# Redesigning a nanobody against a Paenibacillus PqqD family protein

The starting design is a 116-residue nanobody (VHH) that has no well-defined position on its target, a PqqD family protein from an unclassified Paenibacillus. Nothing here is measured: the complexes are predicted, and effects on binding are computed from them.

Target, possibly one domain of the protein: MEGVVYPLPCTFHSNTNKIGAWPMILKQNMFVQLRIINKIKYLAINQHIFELDEVGELVWDSIDGATSLEAIVHRIADQYKMPSEEIHKDIASFVKDLEKYELVEVERE

Starting nanobody: EVQLVESGGGLVQAGGSLRLSCAASGSITDDNSVGWYRQAPGKQRVVVASILNVSLKIYSNSVKGRFTISRDNAKNTVYLQMNSLKPEDTAVYYCWLENEDGDEYWGQGTQVTVSS

Predicted starting complex, target first:
């Protein structure tokens, strides 16, 4: 991802254990392996394989240890020409699942 | 409260196919995670396949490429298509749902037996 930095309003909450604490920074777990089967991309870790759709792949590709979740939401909203508030819940839920299954790690302050 | 009822299990020869269905008594929405777990005799119940949200499906490494999970929210039904079945797939298969609040619901299970 080259140089896209969205000017996002920063809503800082003291709440460190909730997905709503933006701008949370995420990075991909270094042990995740990318696999391509019949031109479909999968993520593999811990005896599990995760299938992503097109939106999921865009979110995954944006998780780079430097881009906030709020910035990722805006980028995807812009690409699909949707209001970011309509997709925020879905992307936050998706990222919570990625964290639950150890595909990503939250960078702490 | 959601009730889950599995169907489609049975006895099948190795290499065969089965399709499991899970009917839910309550509404299933994209905010619900749904899936299938299985438990072989003397083993822990483990995930086979789940749809965690619209953008993320999970499969056990042992079933990827052979099993496919799908859902039909209009029919409140979750499916597991099982192809190229192996004797090691023999287990009780359970439907699973997790709602927005994190409450989990389980079906009673359906037996799948794959003979060699």
């Amino acid at each position: 991802m080259e140089g896209v930095v969205y000017p996002l309003p920063c809503t800082f909450h003291s709440n460190t254990n909730k997905i709503g604490a933006w701008p949370m920074i995420l990075k991909q777990n270094m042990f995740v392996q990318l696999r391509i089967i019949n031109k479909i991309k999968y993520l593999a870790i811990n005896q599990h394989i995760f299938e992503l759709d097109e939106v999921g792949e865009l979110v995954w590709d944006s998780i780079d240890g430097a881009t906030s979740l709020e910035a990722i939401v805006h980028r995807i909203a812009d690409q699909y020409k949707m209001p970011s508030e309509e997709i925020h819940k879905d992307i936050a839920s998706f990222v919570k699942d990625l964290e639950k299954y150890e595909l990503v790690e939250v960078e702490r302050e | 409260e959601v009730q889950l009822v599995e169907s489609g299990g049975g006895l099948v020869q190795a290499g065969g196919s089965l399709r499991l269905s899970c009917a839910a008594s309550g509404s299933i929405t994209d905010d619900n995670s749904v899936g299938w777990y299985r438990q072989a005799p003397g083993k822990q119940r483990v995930v086979v396949a789940s749809i965690l949200n619209v953008s993320l499906k999970i499969y056990s490494n042992s079933v990827k490429g052979r099993f496919t999970i799908s859902r039909d929210n209009a029919k409140n039904t979750v499916y597991l298509q099982m192809n190229s079945l192996k004797p090691e797939d023999t287990a009780v298969y359970y439907c699973w749902l997790e709602n927005e609040d994190g409450d989990e619901y389980w079906g009673q299970g359906t037996q799948v037996t794959v003979s060699s």

Residues are numbered sequentially along each chain, without an antibody numbering scheme. Each design makes one change to the reference, the best design so far, which is initially the starting nanobody.

## 1. Y59V

Nanobody Y59, in CDR2, has no assignable partner while the pose is unsettled. Trading its ring for a small, branched valine sends computed binding down. The complex stays uncertain, so no contact explains the drop.

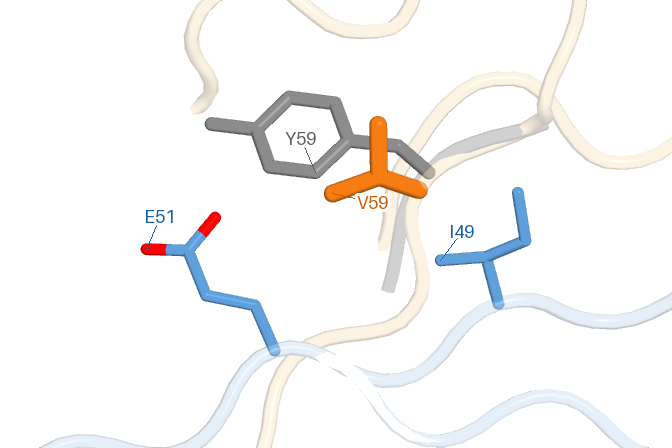
Y59V near target I49 and E51, with the old side chain gray, the new one orange and target residues blue. Here and below, any dashes link polar atoms that lie close in one sampled model; the description keeps to bonds found in a majority of the models.

## 2. K57H

Histidine replaces the long, positive side chain of CDR2 K57, whose partners are also undefined. The change is computed to be unfavorable. There is still no reliable pose to interpret, and the starting design remains the reference.

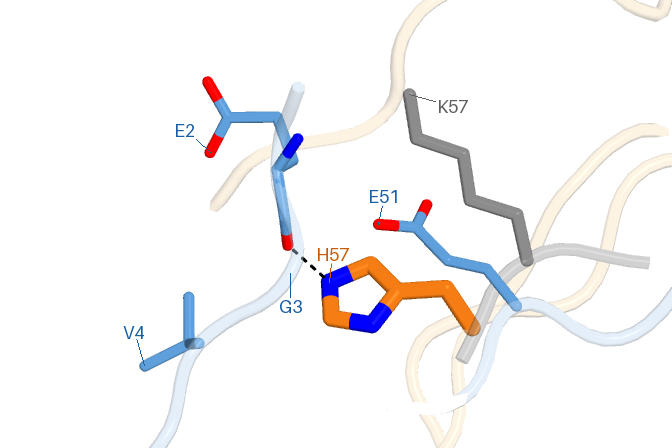
K57H with target E2, G3, V4 and E51.

## 3. I58E

The next CDR2 residue, I58, likewise without known contacts, goes from hydrophobic to acidic. Computed binding goes up sharply, and this design becomes the reference.

A defined complex now appears, with CDR2 lying along a target strand. E58 hydrogen-bonds to target H48 and rests against F50. Glutamate probably suits this spot because its methylenes can cover the ring while its carboxylate reaches a polar partner, which isoleucine cannot offer.

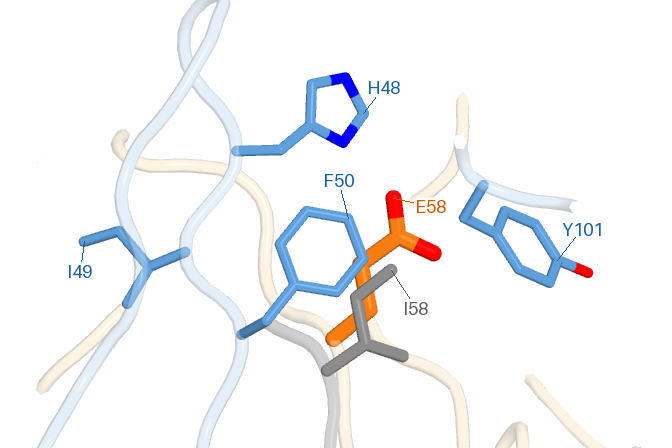
I58E with target H48, I49, F50 and Y101.

## 4. L52Y

Nanobody L52, in CDR2, sits against the target's F50 and Y101 rings. Putting a tyrosine there is computed to be strongly unfavorable. The pose becomes uncertain, perhaps because a rigid ring cannot fit the space leucine fills.

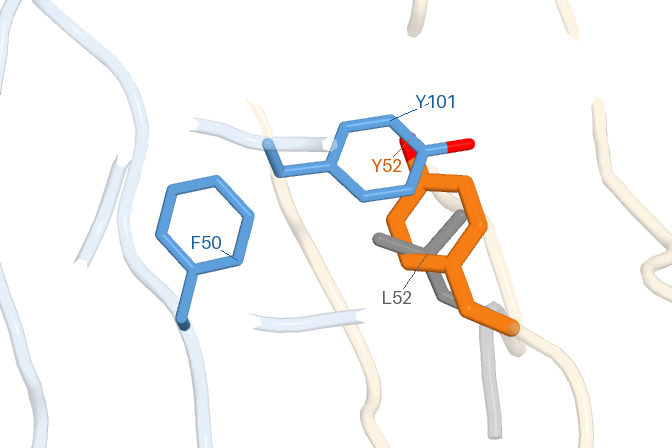
L52Y laid onto the earlier design's pose, with target F50 and Y101.

## 5. L52A

The same leucine, bridging target F50 and Y101, is cut back to alanine. Computed binding goes down steeply, and the nanobody again loses its placement. A methyl group is probably too small to span the two rings.

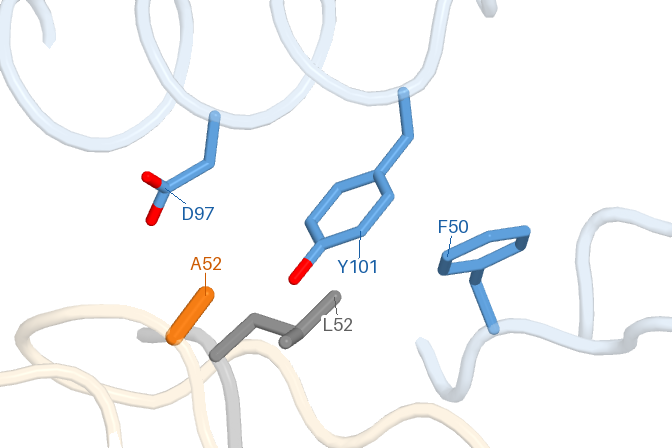
L52A with target F50, D97 and Y101.

## 6. N53R

Arginine replaces CDR2 N53, which hydrogen-bonds to S93 and D97 on a target helix and touches F94. The change is computed to be very unfavorable, and no dependable complex results. A positive charge might seem to suit D97, but arginine is likely too long to reproduce asparagine's close-range bonds.

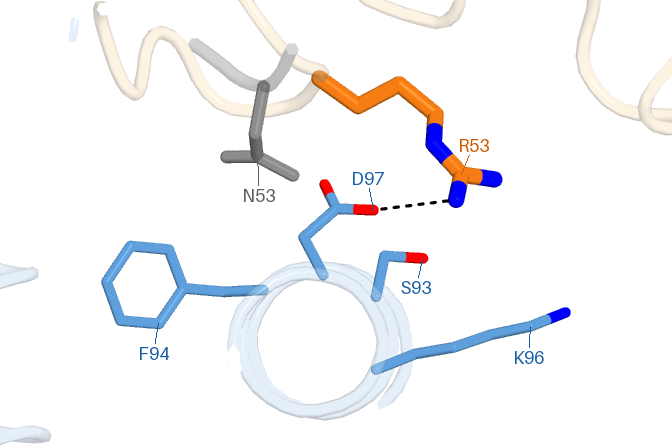
N53R with target S93, F94, K96 and D97.

## 7. Y59L

Nanobody Y59, whose backbone now hydrogen-bonds to that of target I49, becomes leucine. Computed binding goes up, and Y59L joins I58E in the reference.

L59 makes the same backbone bond, so the contacts do not explain the gain. Valine was tried here before the nanobody had a settled pose, which prevents a clean comparison of the two.

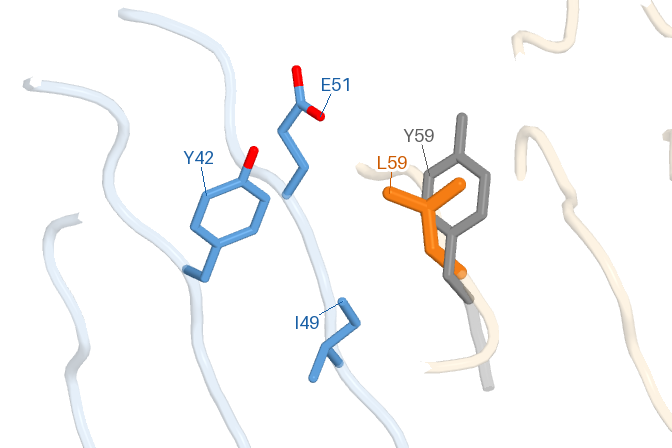
Y59L with target Y42, I49 and E51.

## 8. L56Y

CDR2 L56 nestles in a hydrophobic pocket formed by target F50, F94, L98 and L103. With tyrosine in its place, computed binding goes down a long way. The pose is no longer trustworthy, which suggests that the pocket has little room for a ring.

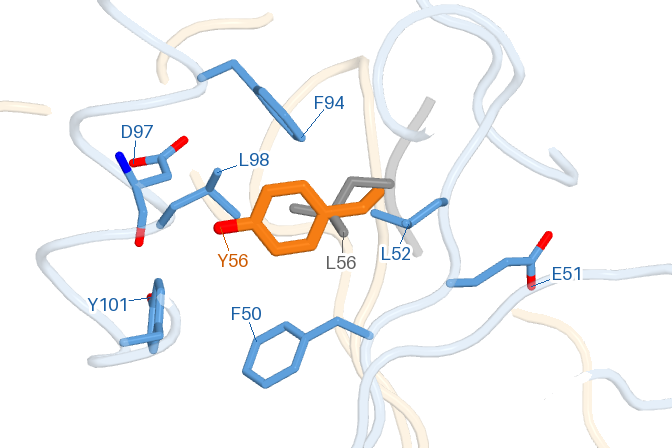
L56Y with target F50, L52, F94, L98 and their neighbors.

## 9. E58D

Aspartate keeps the charge of nanobody E58, which bonds to target H48 and leans on F50, but is one methylene shorter. This is computed to be highly unfavorable, and the complex loses definition. Charge alone appears insufficient: the side chain probably needs glutamate's length to pass over F50 and reach H48.

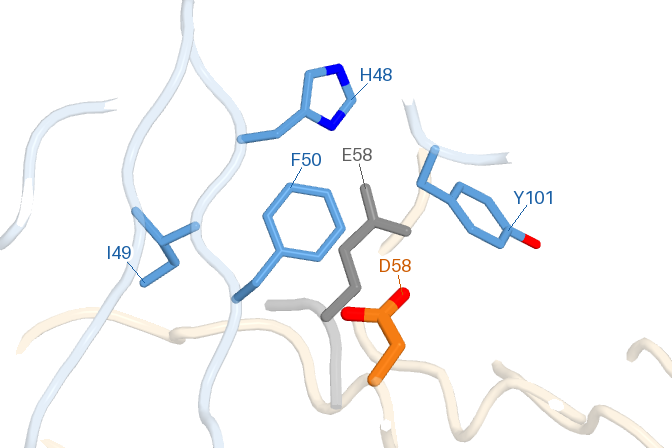
E58D laid onto the earlier design's pose, with target H48, I49, F50 and Y101.

## 10. L56W

Tryptophan takes the place of nanobody L56 among target F50, F94, L98 and L103. The result is a large step down in computed binding, with no reliable placement. As with tyrosine, crowding is the likely cause.

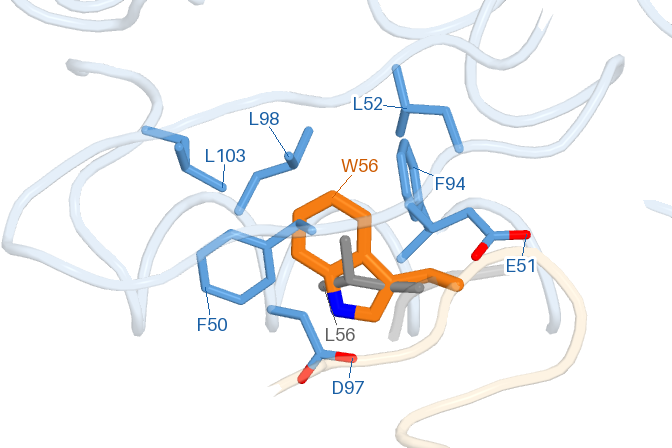
L56W with target F50, F94, L98, L103 and their neighbors.

## 11. L52A

Alanine again replaces nanobody L52 against target F50 and Y101, this time with Y59L present. Computed binding goes down, though less severely than before.

The pose survives, and A52 still touches Y101 but no longer F50, supporting the idea that this position must span both. Nanobody K64 also comes close to target R35, a pairing of positive charges that may add to the cost.

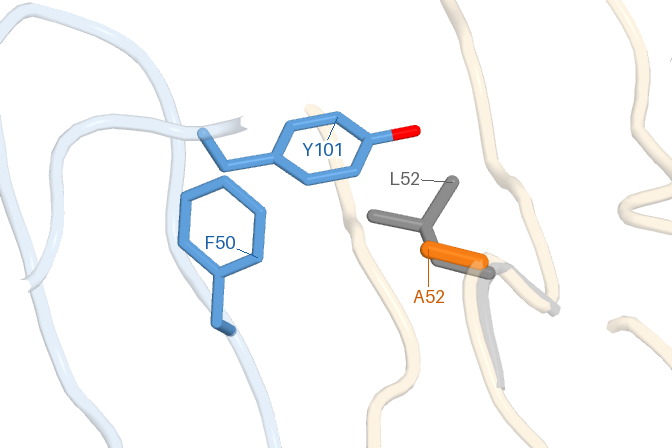
L52A with target F50 and Y101.

## 12. L52I

Nanobody L52, still against target F50 and Y101, becomes its isomer isoleucine. The change is computed to be favorable and is carried into the reference.

I52 keeps both aromatic contacts and also touches target D97. Branching nearer the backbone seems to fill the space better, without tyrosine's bulk or the gap alanine leaves.

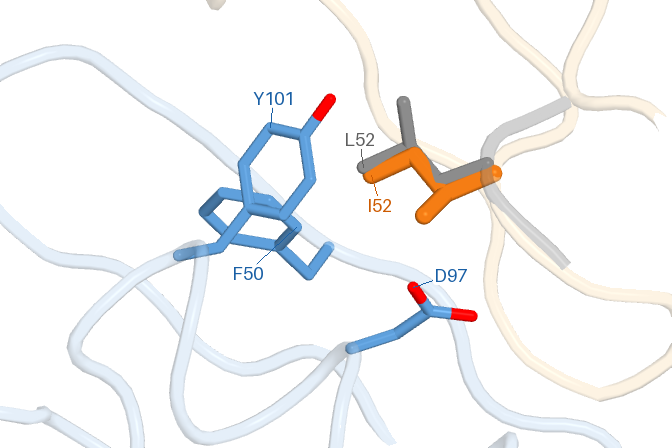
L52I with target F50, D97 and Y101.

## 13. D31G

In CDR1, D31 forms a salt bridge with target K89, and glycine removes its side chain. Computed binding is essentially unchanged, so the reference keeps D31. G31 has no persistent partner, suggesting that the bridge is worth little, as is common for charge pairs exposed to water.

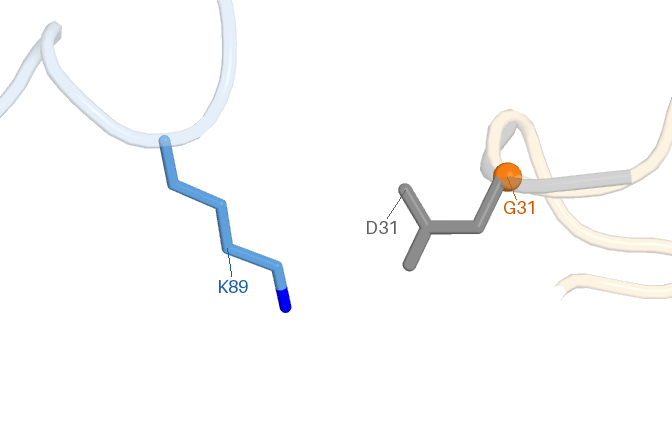
D31G with target K89.

## 14. T29S

CDR1 T29, which makes no lasting contact with the target, loses a methyl group to become serine. Computed binding holds about level, and the change is not kept. S29 also stays clear of the target, which probably explains the indifference.

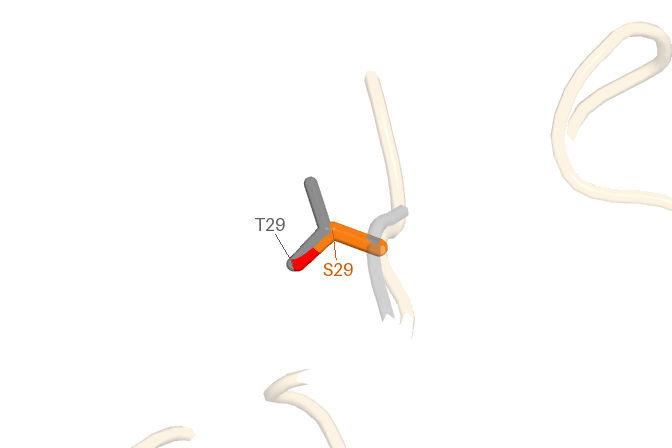
T29S, with no target residue close enough to be drawn.

## 15. N53Q

In the current reference, nanobody N53 touches target F94 and hydrogen-bonds to D97. Glutamine offers the same amide one methylene farther out. Computed binding goes down heavily, and the pose becomes uncertain. Taken with arginine, this suggests that the helix is too close to accommodate a longer side chain.

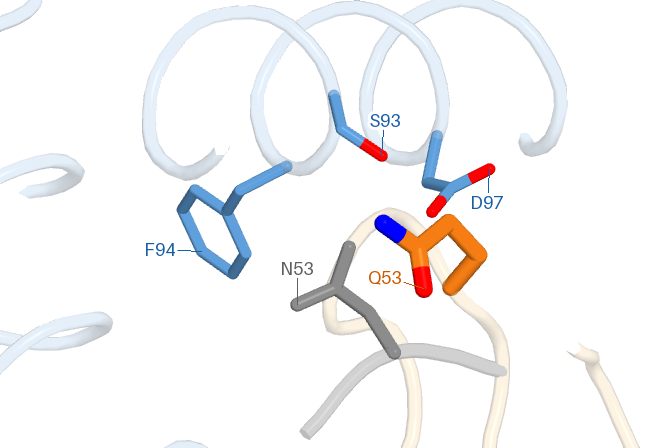
N53Q laid onto the earlier design's pose, with target S93, F94 and D97.

## 16. L56F

Phenylalanine replaces nanobody L56 in the pocket of target F50, F94, L98 and L103. It is computed to be strongly unfavorable.

This complex stays defined. F56 retains F50, F94 and L98 and picks up the target's L52 and D97, but loses L103. The flat ring apparently sits differently from leucine, and the results for all three aromatics point to a pocket selective for size and shape.

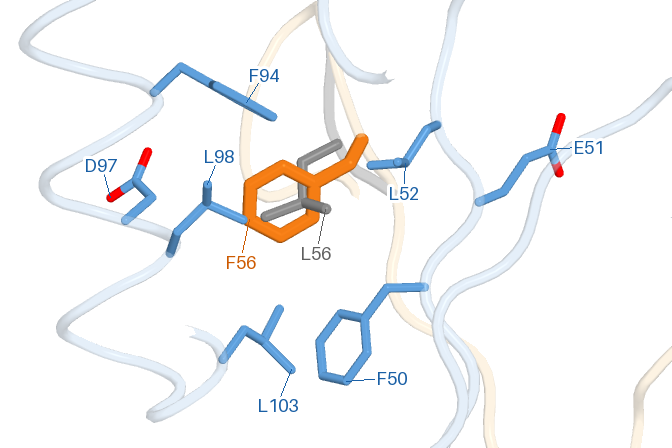
L56F with target F50, L52, F94, D97, L98 and L103.

## 17. S55T

CDR2 S55 touches target F94 and hydrogen-bonds to the loop residue D53 through both backbone and side chain. Threonine adds a methyl beside the hydroxyl. Computed binding goes down sharply.

T55 keeps the backbone bond and lies against D53 and F94, but the side-chain bond is gone. Nanobody N53 also loses target F94 and nanobody L56 loses L103, while nanobody V47 gains a contact with H48. The methyl may turn the hydroxyl away and nudge the loop out of its seat.

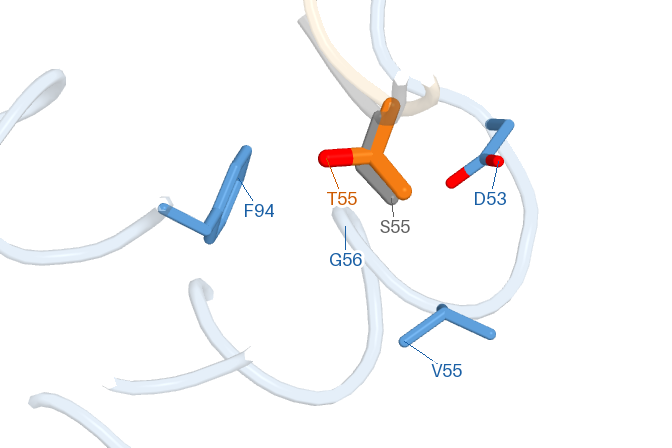
S55T with target D53, V55, G56 and F94.

## 18. S55H

Histidine now replaces nanobody S55, with its bonds to target D53 and its contact with F94. Computed binding goes up, making this design the reference.

H55 preserves the backbone and side-chain bonds to D53, adds a hydrogen bond to target D90, and fits against both aspartates, V55 and F94. With a nitrogen on each side of its ring, histidine seems well suited to linking two acidic groups while covering the nonpolar surface beside them.

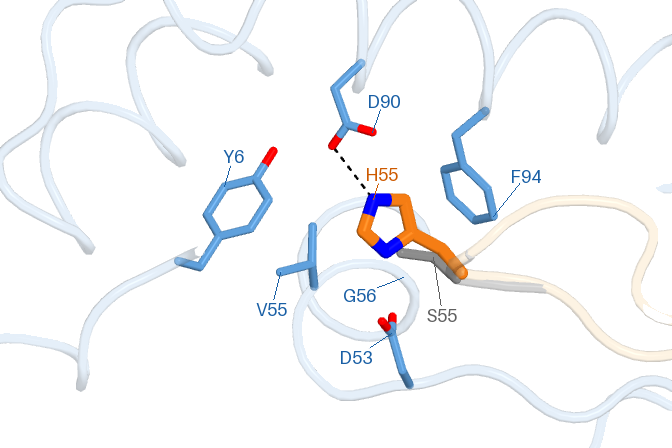
S55H with target Y6, D53, V55, G56, D90 and F94.

## 19. H55L

Nanobody H55, bonded to target D53 and D90 and nestled against V55 and F94, becomes the similarly sized but nonpolar leucine. The change is computed to be very unfavorable.

L55 keeps the backbone bond and touches target D53, V55, G56 and F94, but its side chain cannot hydrogen-bond to either aspartate. Nanobody V54 now meets D90, and nanobody L56 again loses L103. Leucine and threonine both lack the side-chain bond to D53 that serine and histidine make, so that bond probably matters more than bulk.

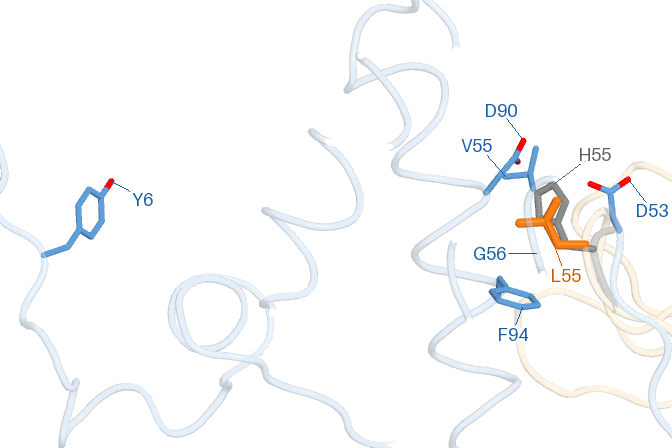
H55L with target Y6, D53, V55, G56, D90 and F94.

## The best design

Design 18 is the best overall, carrying L52I, S55H, I58E and Y59L, all in CDR2. Its predicted binding is far better than that of the start, and its interface is modelled with confidence.

Final nanobody: EVQLVESGGGLVQAGGSLRLSCAASGSITDDNSVGWYRQAPGKQRVVVASIINVHLKELSNSVKGRFTISRDNAKNTVYLQMNSLKPEDTAVYYCWLENEDGDEYWGQGTQVTVSS

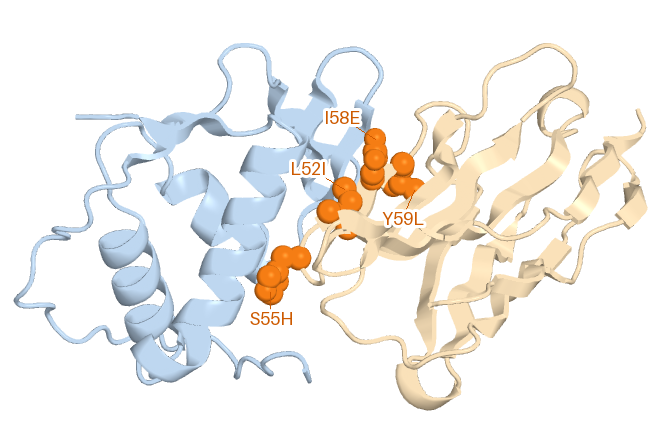
The whole final complex, with the target pale blue, the nanobody pale orange and the side chains that differ from the start as orange spheres.

## What this target wants from a binder

The predictions favor an interface carried by CDR2, whose backbone at positions 55, 57 and 59 pairs with target D53, E51 and I49. Around it, framework N61 and K64 touch target I49 and Y42, and CDR3 E98 forms a salt bridge with K100, though none of these three nanobody positions was varied.

The hydrophobic surface around target F50 favors medium-sized aliphatic side chains: leucine at nanobody position 56, reaching F94, L98 and L103, and isoleucine at 52, reaching Y101. Leucine is also preferred to tyrosine at 59, for reasons the contacts leave open.

The polar positions call for the right reach: asparagine at nanobody 53 for target D97, histidine at 55 for D53 and D90, and glutamate at 58 for H48. The CDR1 changes tried at 29 and 31 make little computed difference.

The predictions argue against aromatic rings at 56, tyrosine or alanine at 52, longer side chains at 53, a shorter acid at 58, and side chains at 55 that give up the hydrogen bond to target D53.